# Editing a helical minibinder against a DUF6378 protein

The starting design is an 83-residue, four-helix minibinder that sits against the helices of its target, a DUF6378 domain-containing protein from Alphaproteobacteria. All complexes shown are computed models, and every binding outcome is a prediction drawn from them, not a measurement.

Target sequence: MSAAGFLKRVAQVLEDRGAAYGDPKTQMEAIARRWSITLGTPVSAQQVALCMIDLKLARLAHDPNYADGPIDVIGYAALIPEIIRGPRS

Starting binder: SSAMERLKNYILQGANAKSDADEQRIIDELGSFFAEAFRAIEQAAGKATAAIILNVLENYFEKTEGGEFYAATIRRVKEILAN

In silico complex, binder last:
Amino acid sequence: MSAAGFLKRVAQVLEDRGAAYGDPKTQMEAIARRWSITLGTPVSAQQVALCMIDLKLARLAHDPNYADGPIDVIGYAALIPEIIRGPRS
Amino acid sequence: SSAMERLKNYILQGANAKSDADEQRIIDELGSFFAEAFRAIEQAAGKATAAIILNVLENYFEKTEGGEFYAATIRRVKEILAN
Repeated sequence: MSAAGFLKRVAQVLEDRGAAYGDPKTQMEAIARRWSITLGTPVSAQQVALCMIDLKLARLAHDPNYADGPIDVIGYAALIPEIIRGPRS
Repeated sequence: SSAMERLKNYILQGANAKSDADEQRIIDELGSFFAEAFRAIEQAAGKATAAIILNVLENYFEKTEGGEFYAATIRRVKEILAN
């Protein structure tokens, strides 16, 4: 796969994630509310994003051929500043 | 989200770069974009955790056919965070 082809694939994966899951910041906030109940302690949306990164890294350590793992890590990391800023910018 | 749209736009600009200078400009801009994200990770989880994530990403993209743009970007992030 060419360098330009790989980059376009990465962009397509991120687009597909957006279409499948809706607004990722809102999703992280919703997950944080559910995990707070499940764990019995406050969980923030930024902690959800960090835990998703940890999940992808753990899977990548087990299966180095998990090609979407690094792309997902990039996406979750990119969201963190937006999550921290909240709905207003 | 605007972060995801910005990320996609940087990636597509890199894919469509017409010169080495244009590609390097995009690497620098994307590096700065991700440096903001990884400073936030440093504050939340510590510098060691941020470094581990960056090292895993760099190693993966260095070994991936076509991944050199991302490997260069990750190296740029590490340079920015070191200063």

The binder's first helix lies along target Leu7, Ala11 and Leu14, and its second crosses target Ala77, Ala78 and Pro81. The third covers target Leu57 and Pro70, while the fourth meets target Phe6 and Leu7. Each trial edits one binder residue in the best design so far, called the template.

## Trial 1: Ala15 to Ser

With Ala15 to Ser, the binder is predicted to hold the target more loosely. Ala15, in the first helix, rests against target Leu7 and Lys8. The variant cannot be placed reliably, but a hydroxyl plausibly suits this close nonpolar contact poorly.

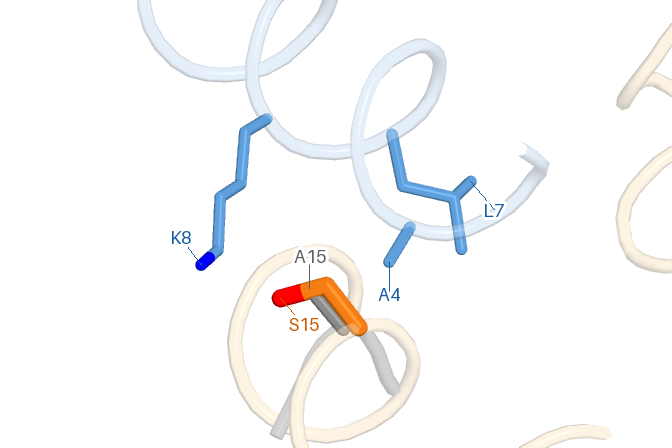
Ala15 to Ser beside target Ala4, Leu7 and Lys8, with the old side chain gray, the new one orange and target residues blue. Here and below, any dashes link polar atoms that lie close in one sampled model; the text follows the consensus of the predictions, so the two can differ.

## Trial 2: Lys8 to Leu

Should Lys8 to Leu be adopted, the target is expected to be held more weakly. Binder Lys8 lies against target Leu14 and forms a salt bridge with target Glu15. Leucine's contacts are uncertain, though losing the charge pairing is a likely cost.

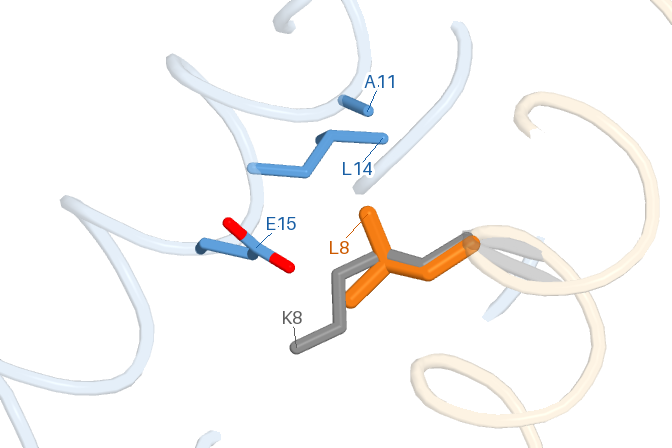
Lys8 to Leu, with target Ala11, Leu14 and Glu15.

## Trial 3: Glu36 to Ser

It would seem that Glu36 to Ser leaves predicted affinity lower. This second-helix glutamate touches target Pro81 and pairs with target Arg85. No dependable arrangement emerges for the variant; serine may be too short to reach either.

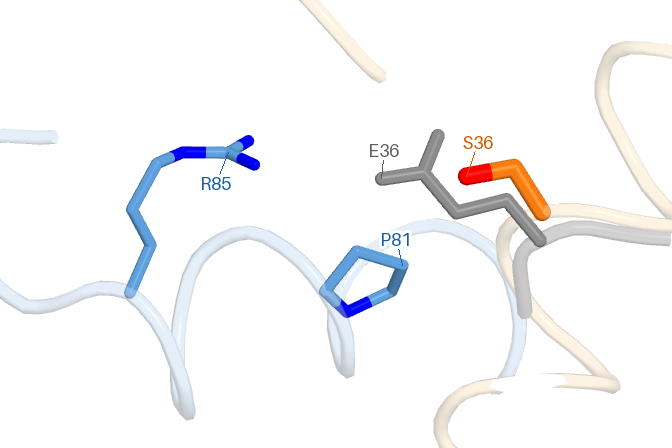
Glu36 to Ser, with target Pro81 and Arg85.

## Trial 4: Ser1 to Pro

For Ser1 to Pro, the prediction is much looser binding. The binder's first residue hydrogen-bonds to target Glu82. Proline has no hydroxyl to donate, which may matter here, although the variant's placement is too uncertain to tell.

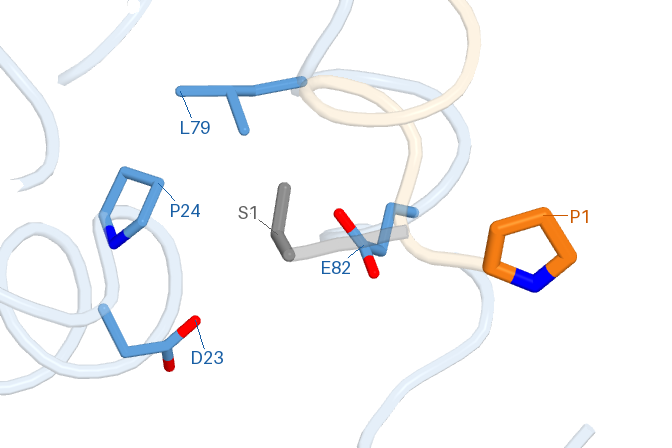
Ser1 to Pro, overlaid on the template's pose, with target Asp23, Pro24, Leu79 and Glu82.

## Trial 5: Val56 to Phe

If Val56 becomes Phe, the modelled hold on the target is far weaker. Val56, in the third helix, meets target Leu57. The variant finds no convincing position, perhaps because the ring crowds a space that fits valine.

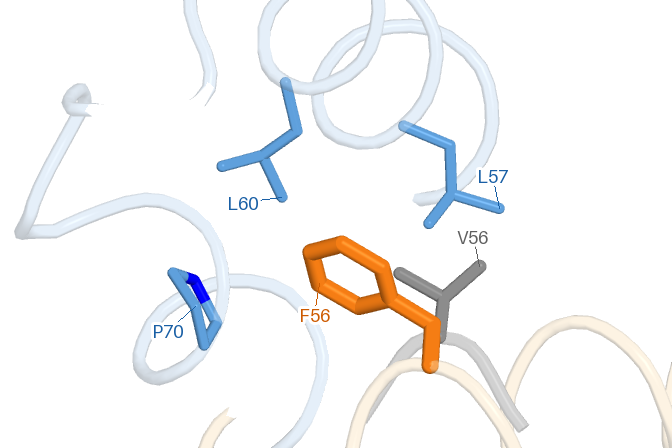
Val56 to Phe, with target Leu57, Leu60 and Pro70.

## Trial 6: Glu68 to Met

Glu68 to Met appears to lower predicted affinity. This fourth-helix glutamate only grazes target Ala3, and the variant's pose is unresolved, so the contacts do not explain the loss.

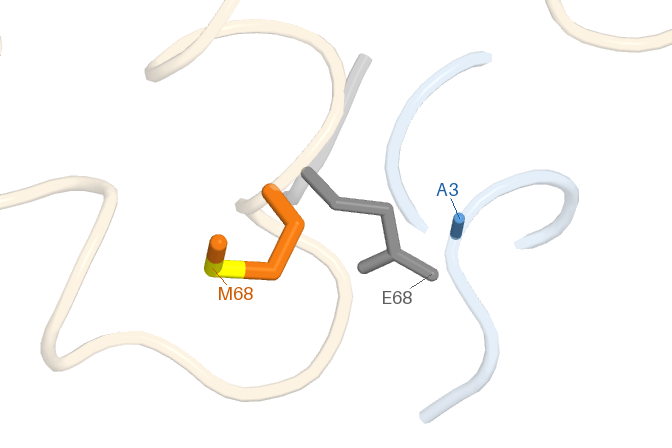
Glu68 to Met, with target Ala3.

## Trial 7: Leu7 to Ser

With binder Leu7 changed to Ser, computed binding is looser. The leucine spans target Leu14 and Ile74, linking two target helices. The new contacts are unclear, but a small polar residue probably leaves this hydrophobic patch poorly covered.

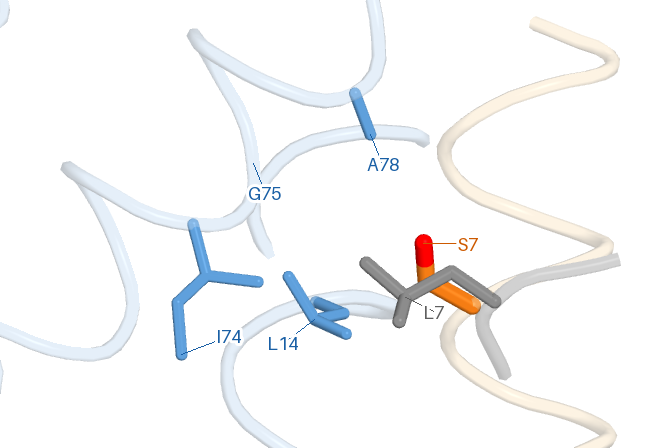
Binder Leu7 to Ser, with target Leu14, Ile74, Gly75 and Ala78.

## Trial 8: Tyr60 to Trp

Should Tyr60 to Trp be adopted, the target is predicted to be held far more tightly. From the third helix, tyrosine contacts only target Pro70. Tryptophan keeps that contact, adds target Phe6, Leu60 and Ala67, and hydrogen-bonds to the backbone of target Pro64. Its broader ring seems to fill a hydrophobic hollow. The edit joins the template.

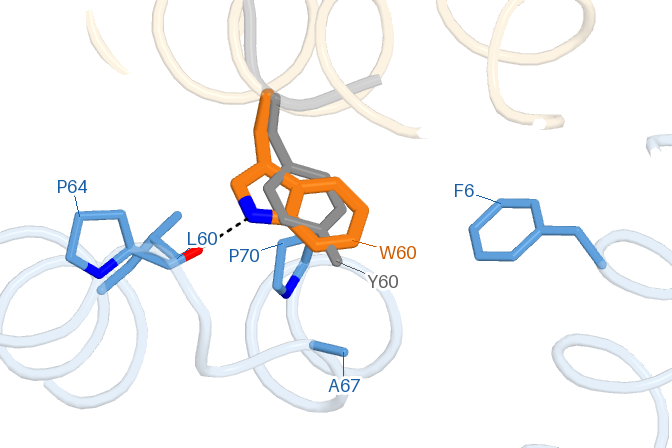
Tyr60 to Trp, with target Phe6, Leu60, Pro64, Ala67 and Pro70.

## Trial 9: Glu36 to Lys

Glu36 to Lys leaves predicted affinity much lower. Lysine still lies against target Pro81, but puts a positive charge near target Arg85, where glutamate makes a salt bridge. Repulsion in place of attraction is the likely cause.

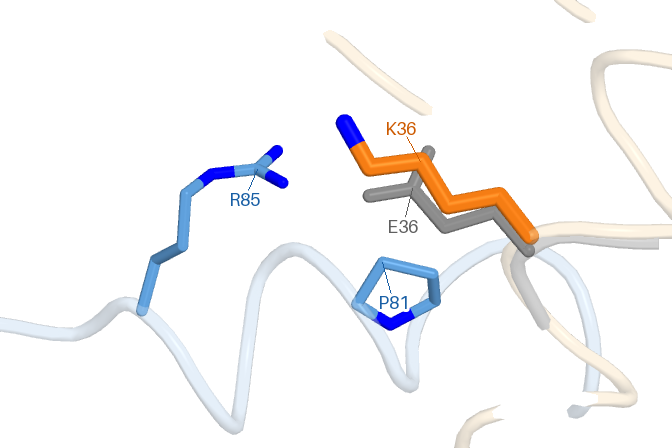
Glu36 to Lys, with target Pro81 and Arg85.

## Trial 10: Ala44 to Met

For Ala44 to Met, the prediction is tighter binding. Alanine, in the second helix, scarcely reaches target Leu50, whereas methionine extends across target Gln46, Gln47 and Leu50. Binder Ile53 also gains contact with target Leu57. The long, flexible side chain probably helps by covering unused surface, and it is carried forward.

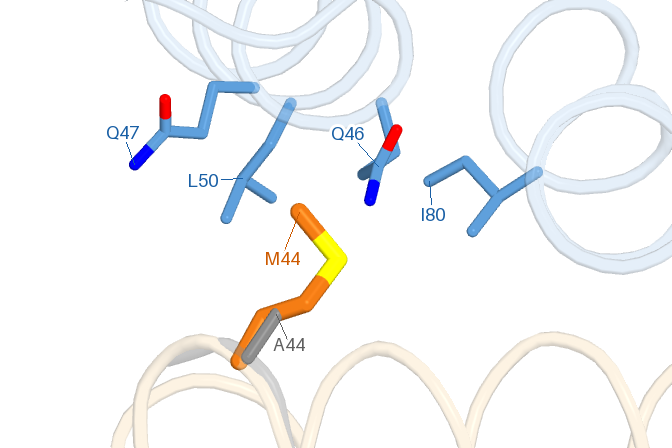
Ala44 to Met, with target Gln46, Gln47, Leu50 and Ile80.

## Trial 11: Ala3 to Leu

If binder Ala3 becomes Leu, a far weaker hold is expected. Alanine sits against target Glu82 and hydrogen-bonds to it through the binder's backbone. The variant has no trustworthy pose; added bulk may prevent that close approach.

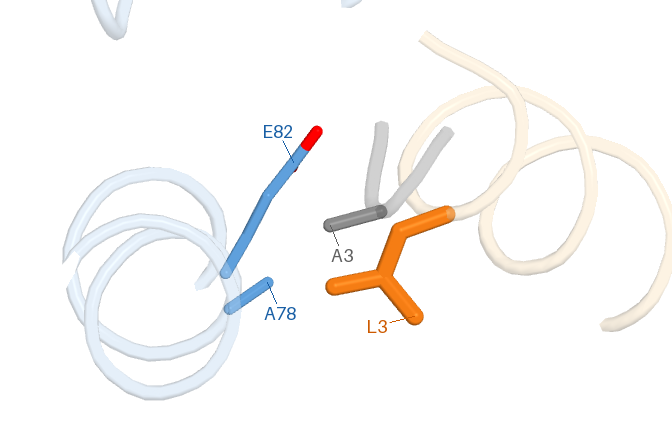
Binder Ala3 to Leu, with target Ala78 and Glu82.

## Trial 12: Ile11 to Val

It would seem that Ile11 to Val leaves predicted affinity about where it was. Valine retains this first-helix position's contacts with target Leu7 and Ala11 and also meets target Val10. Either branched hydrophobic residue apparently serves, and the template keeps isoleucine.

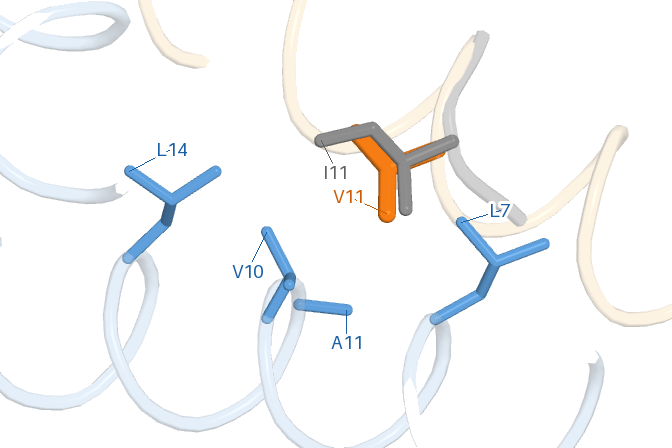
Ile11 to Val, with target Leu7, Val10, Ala11 and Leu14.

## Trial 13: Leu57 to Pro

With binder Leu57 changed to Pro, modelled binding is looser. Leucine covers target Pro70, Val73 and Ile74; proline keeps only the first. Binder Ile53 loses target Leu57, binder Trp60 loses target Leu60, and binder Glu5 nears the like-charged target Glu15. Proline probably both removes packing and distorts the third helix.

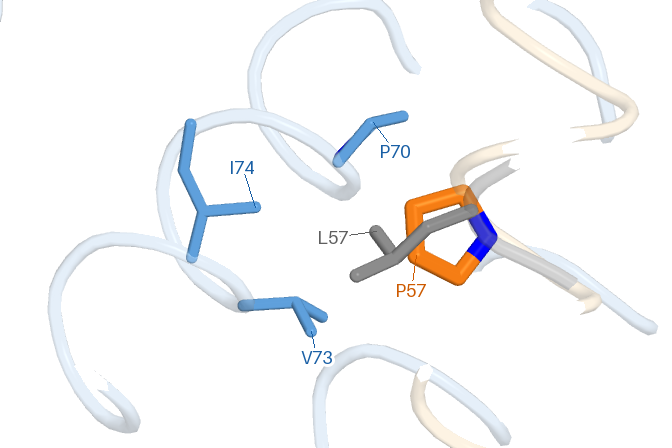
Binder Leu57 to Pro, with target Pro70, Val73 and Ile74.

## Trial 14: Tyr70 to Met

Should Tyr70 to Met be adopted, a tighter hold is predicted. In the fourth helix, tyrosine touches target Phe6, Leu7 and Val10, while methionine touches only target Leu7. Elsewhere, binder Leu7 gains target Ile74 and Ala78.

However, binder Phe34 loses target Ala78, binder Phe61 loses target Pro70, and binder Trp60 loses its hydrogen bond to target Pro64. Binder Glu5 also approaches target Glu15. A flexible side chain may let the helices settle differently, but the contacts do not clearly explain the gain. The edit enters the template.

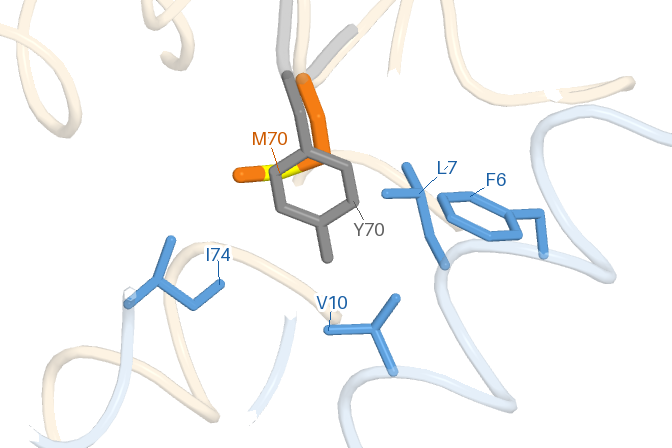
Tyr70 to Met, with target Phe6, Leu7, Val10 and Ile74.

## Trial 15: Met4 to Ala

Met4 to Ala appears to leave computed affinity roughly unchanged. This first-helix methionine contacts target Leu14, Gly75 and Leu79. Alanine merely brushes the last, and binder Ser1 loses target Pro24. These contacts may contribute less than their extent suggests. The template retains methionine.

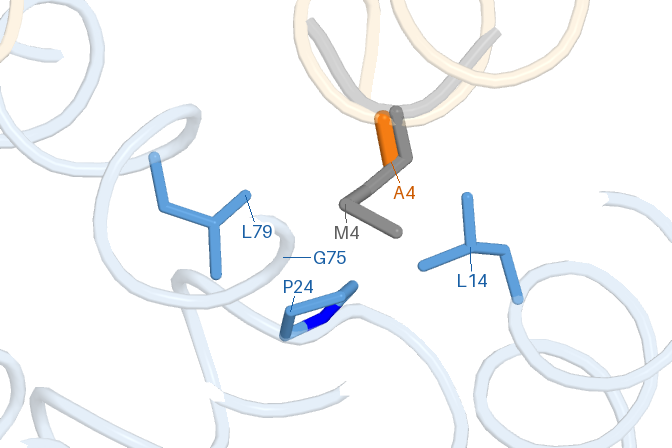
Met4 to Ala, with target Leu14, Pro24, Gly75 and Leu79.

## Trial 16: Glu36 to Trp

With Glu36 to Trp, the binder is predicted to bind much like the template. Both residues rest on target Pro81, and this template already lacks the salt bridge to target Arg85. Nearby packing shifts both ways, and binder Trp60 regains its hydrogen bond. Reaching target Pro81 without a positive charge may be enough here. Glutamate stays.

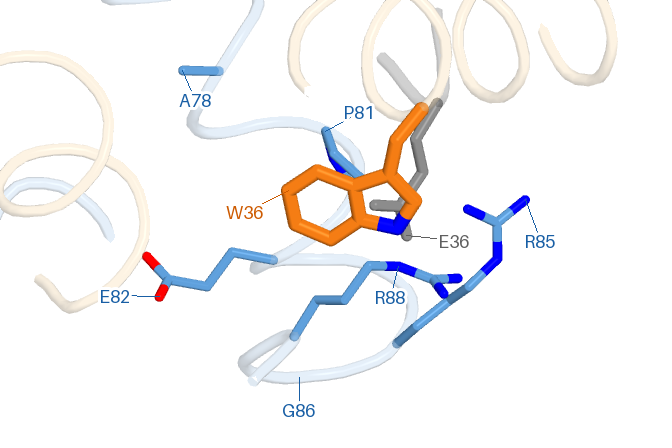
Glu36 to Trp, with target Ala78, Pro81, Glu82, Arg85, Gly86 and Arg88.

## What the target wants from a binder

The best design combines Tyr60 to Trp, Ala44 to Met and Tyr70 to Met, and is predicted to bind far better than the start, with a confidently modelled interface.

Final binder: SSAMERLKNYILQGANAKSDADEQRIIDELGSFFAEAFRAIEQMAGKATAAIILNVLENWFEKTEGGEFMAATIRRVKEILAN

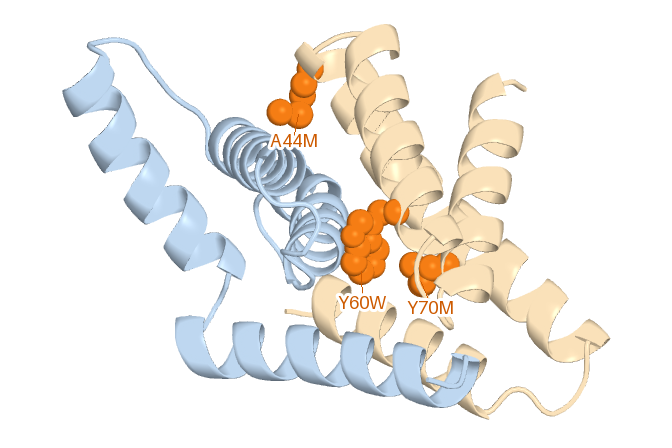
The final complex, with the target pale blue, the binder pale orange and side chains that differ from the start as orange spheres.

The predictions favor a broad hydrophobic face, with tryptophan at binder position 60 beside target Phe6 and Pro70, methionine at binder position 44 reaching target Leu50, and methionine over tyrosine at binder position 70. Binder Leu7 and Leu57 support this face around target Ile74. At the edges, the models favor binder Lys8 opposite target Glu15, and binder Ser1 and Ala3 against target Glu82.

Within the binder, position 11 accepts isoleucine or valine, position 4 methionine or alanine, and position 36 glutamate or tryptophan. The predictions argue against extra bulk at 3 and 56, serine at 7, 15 and 36, proline at 1 and 57, methionine at 68, and a positive charge facing target Arg85.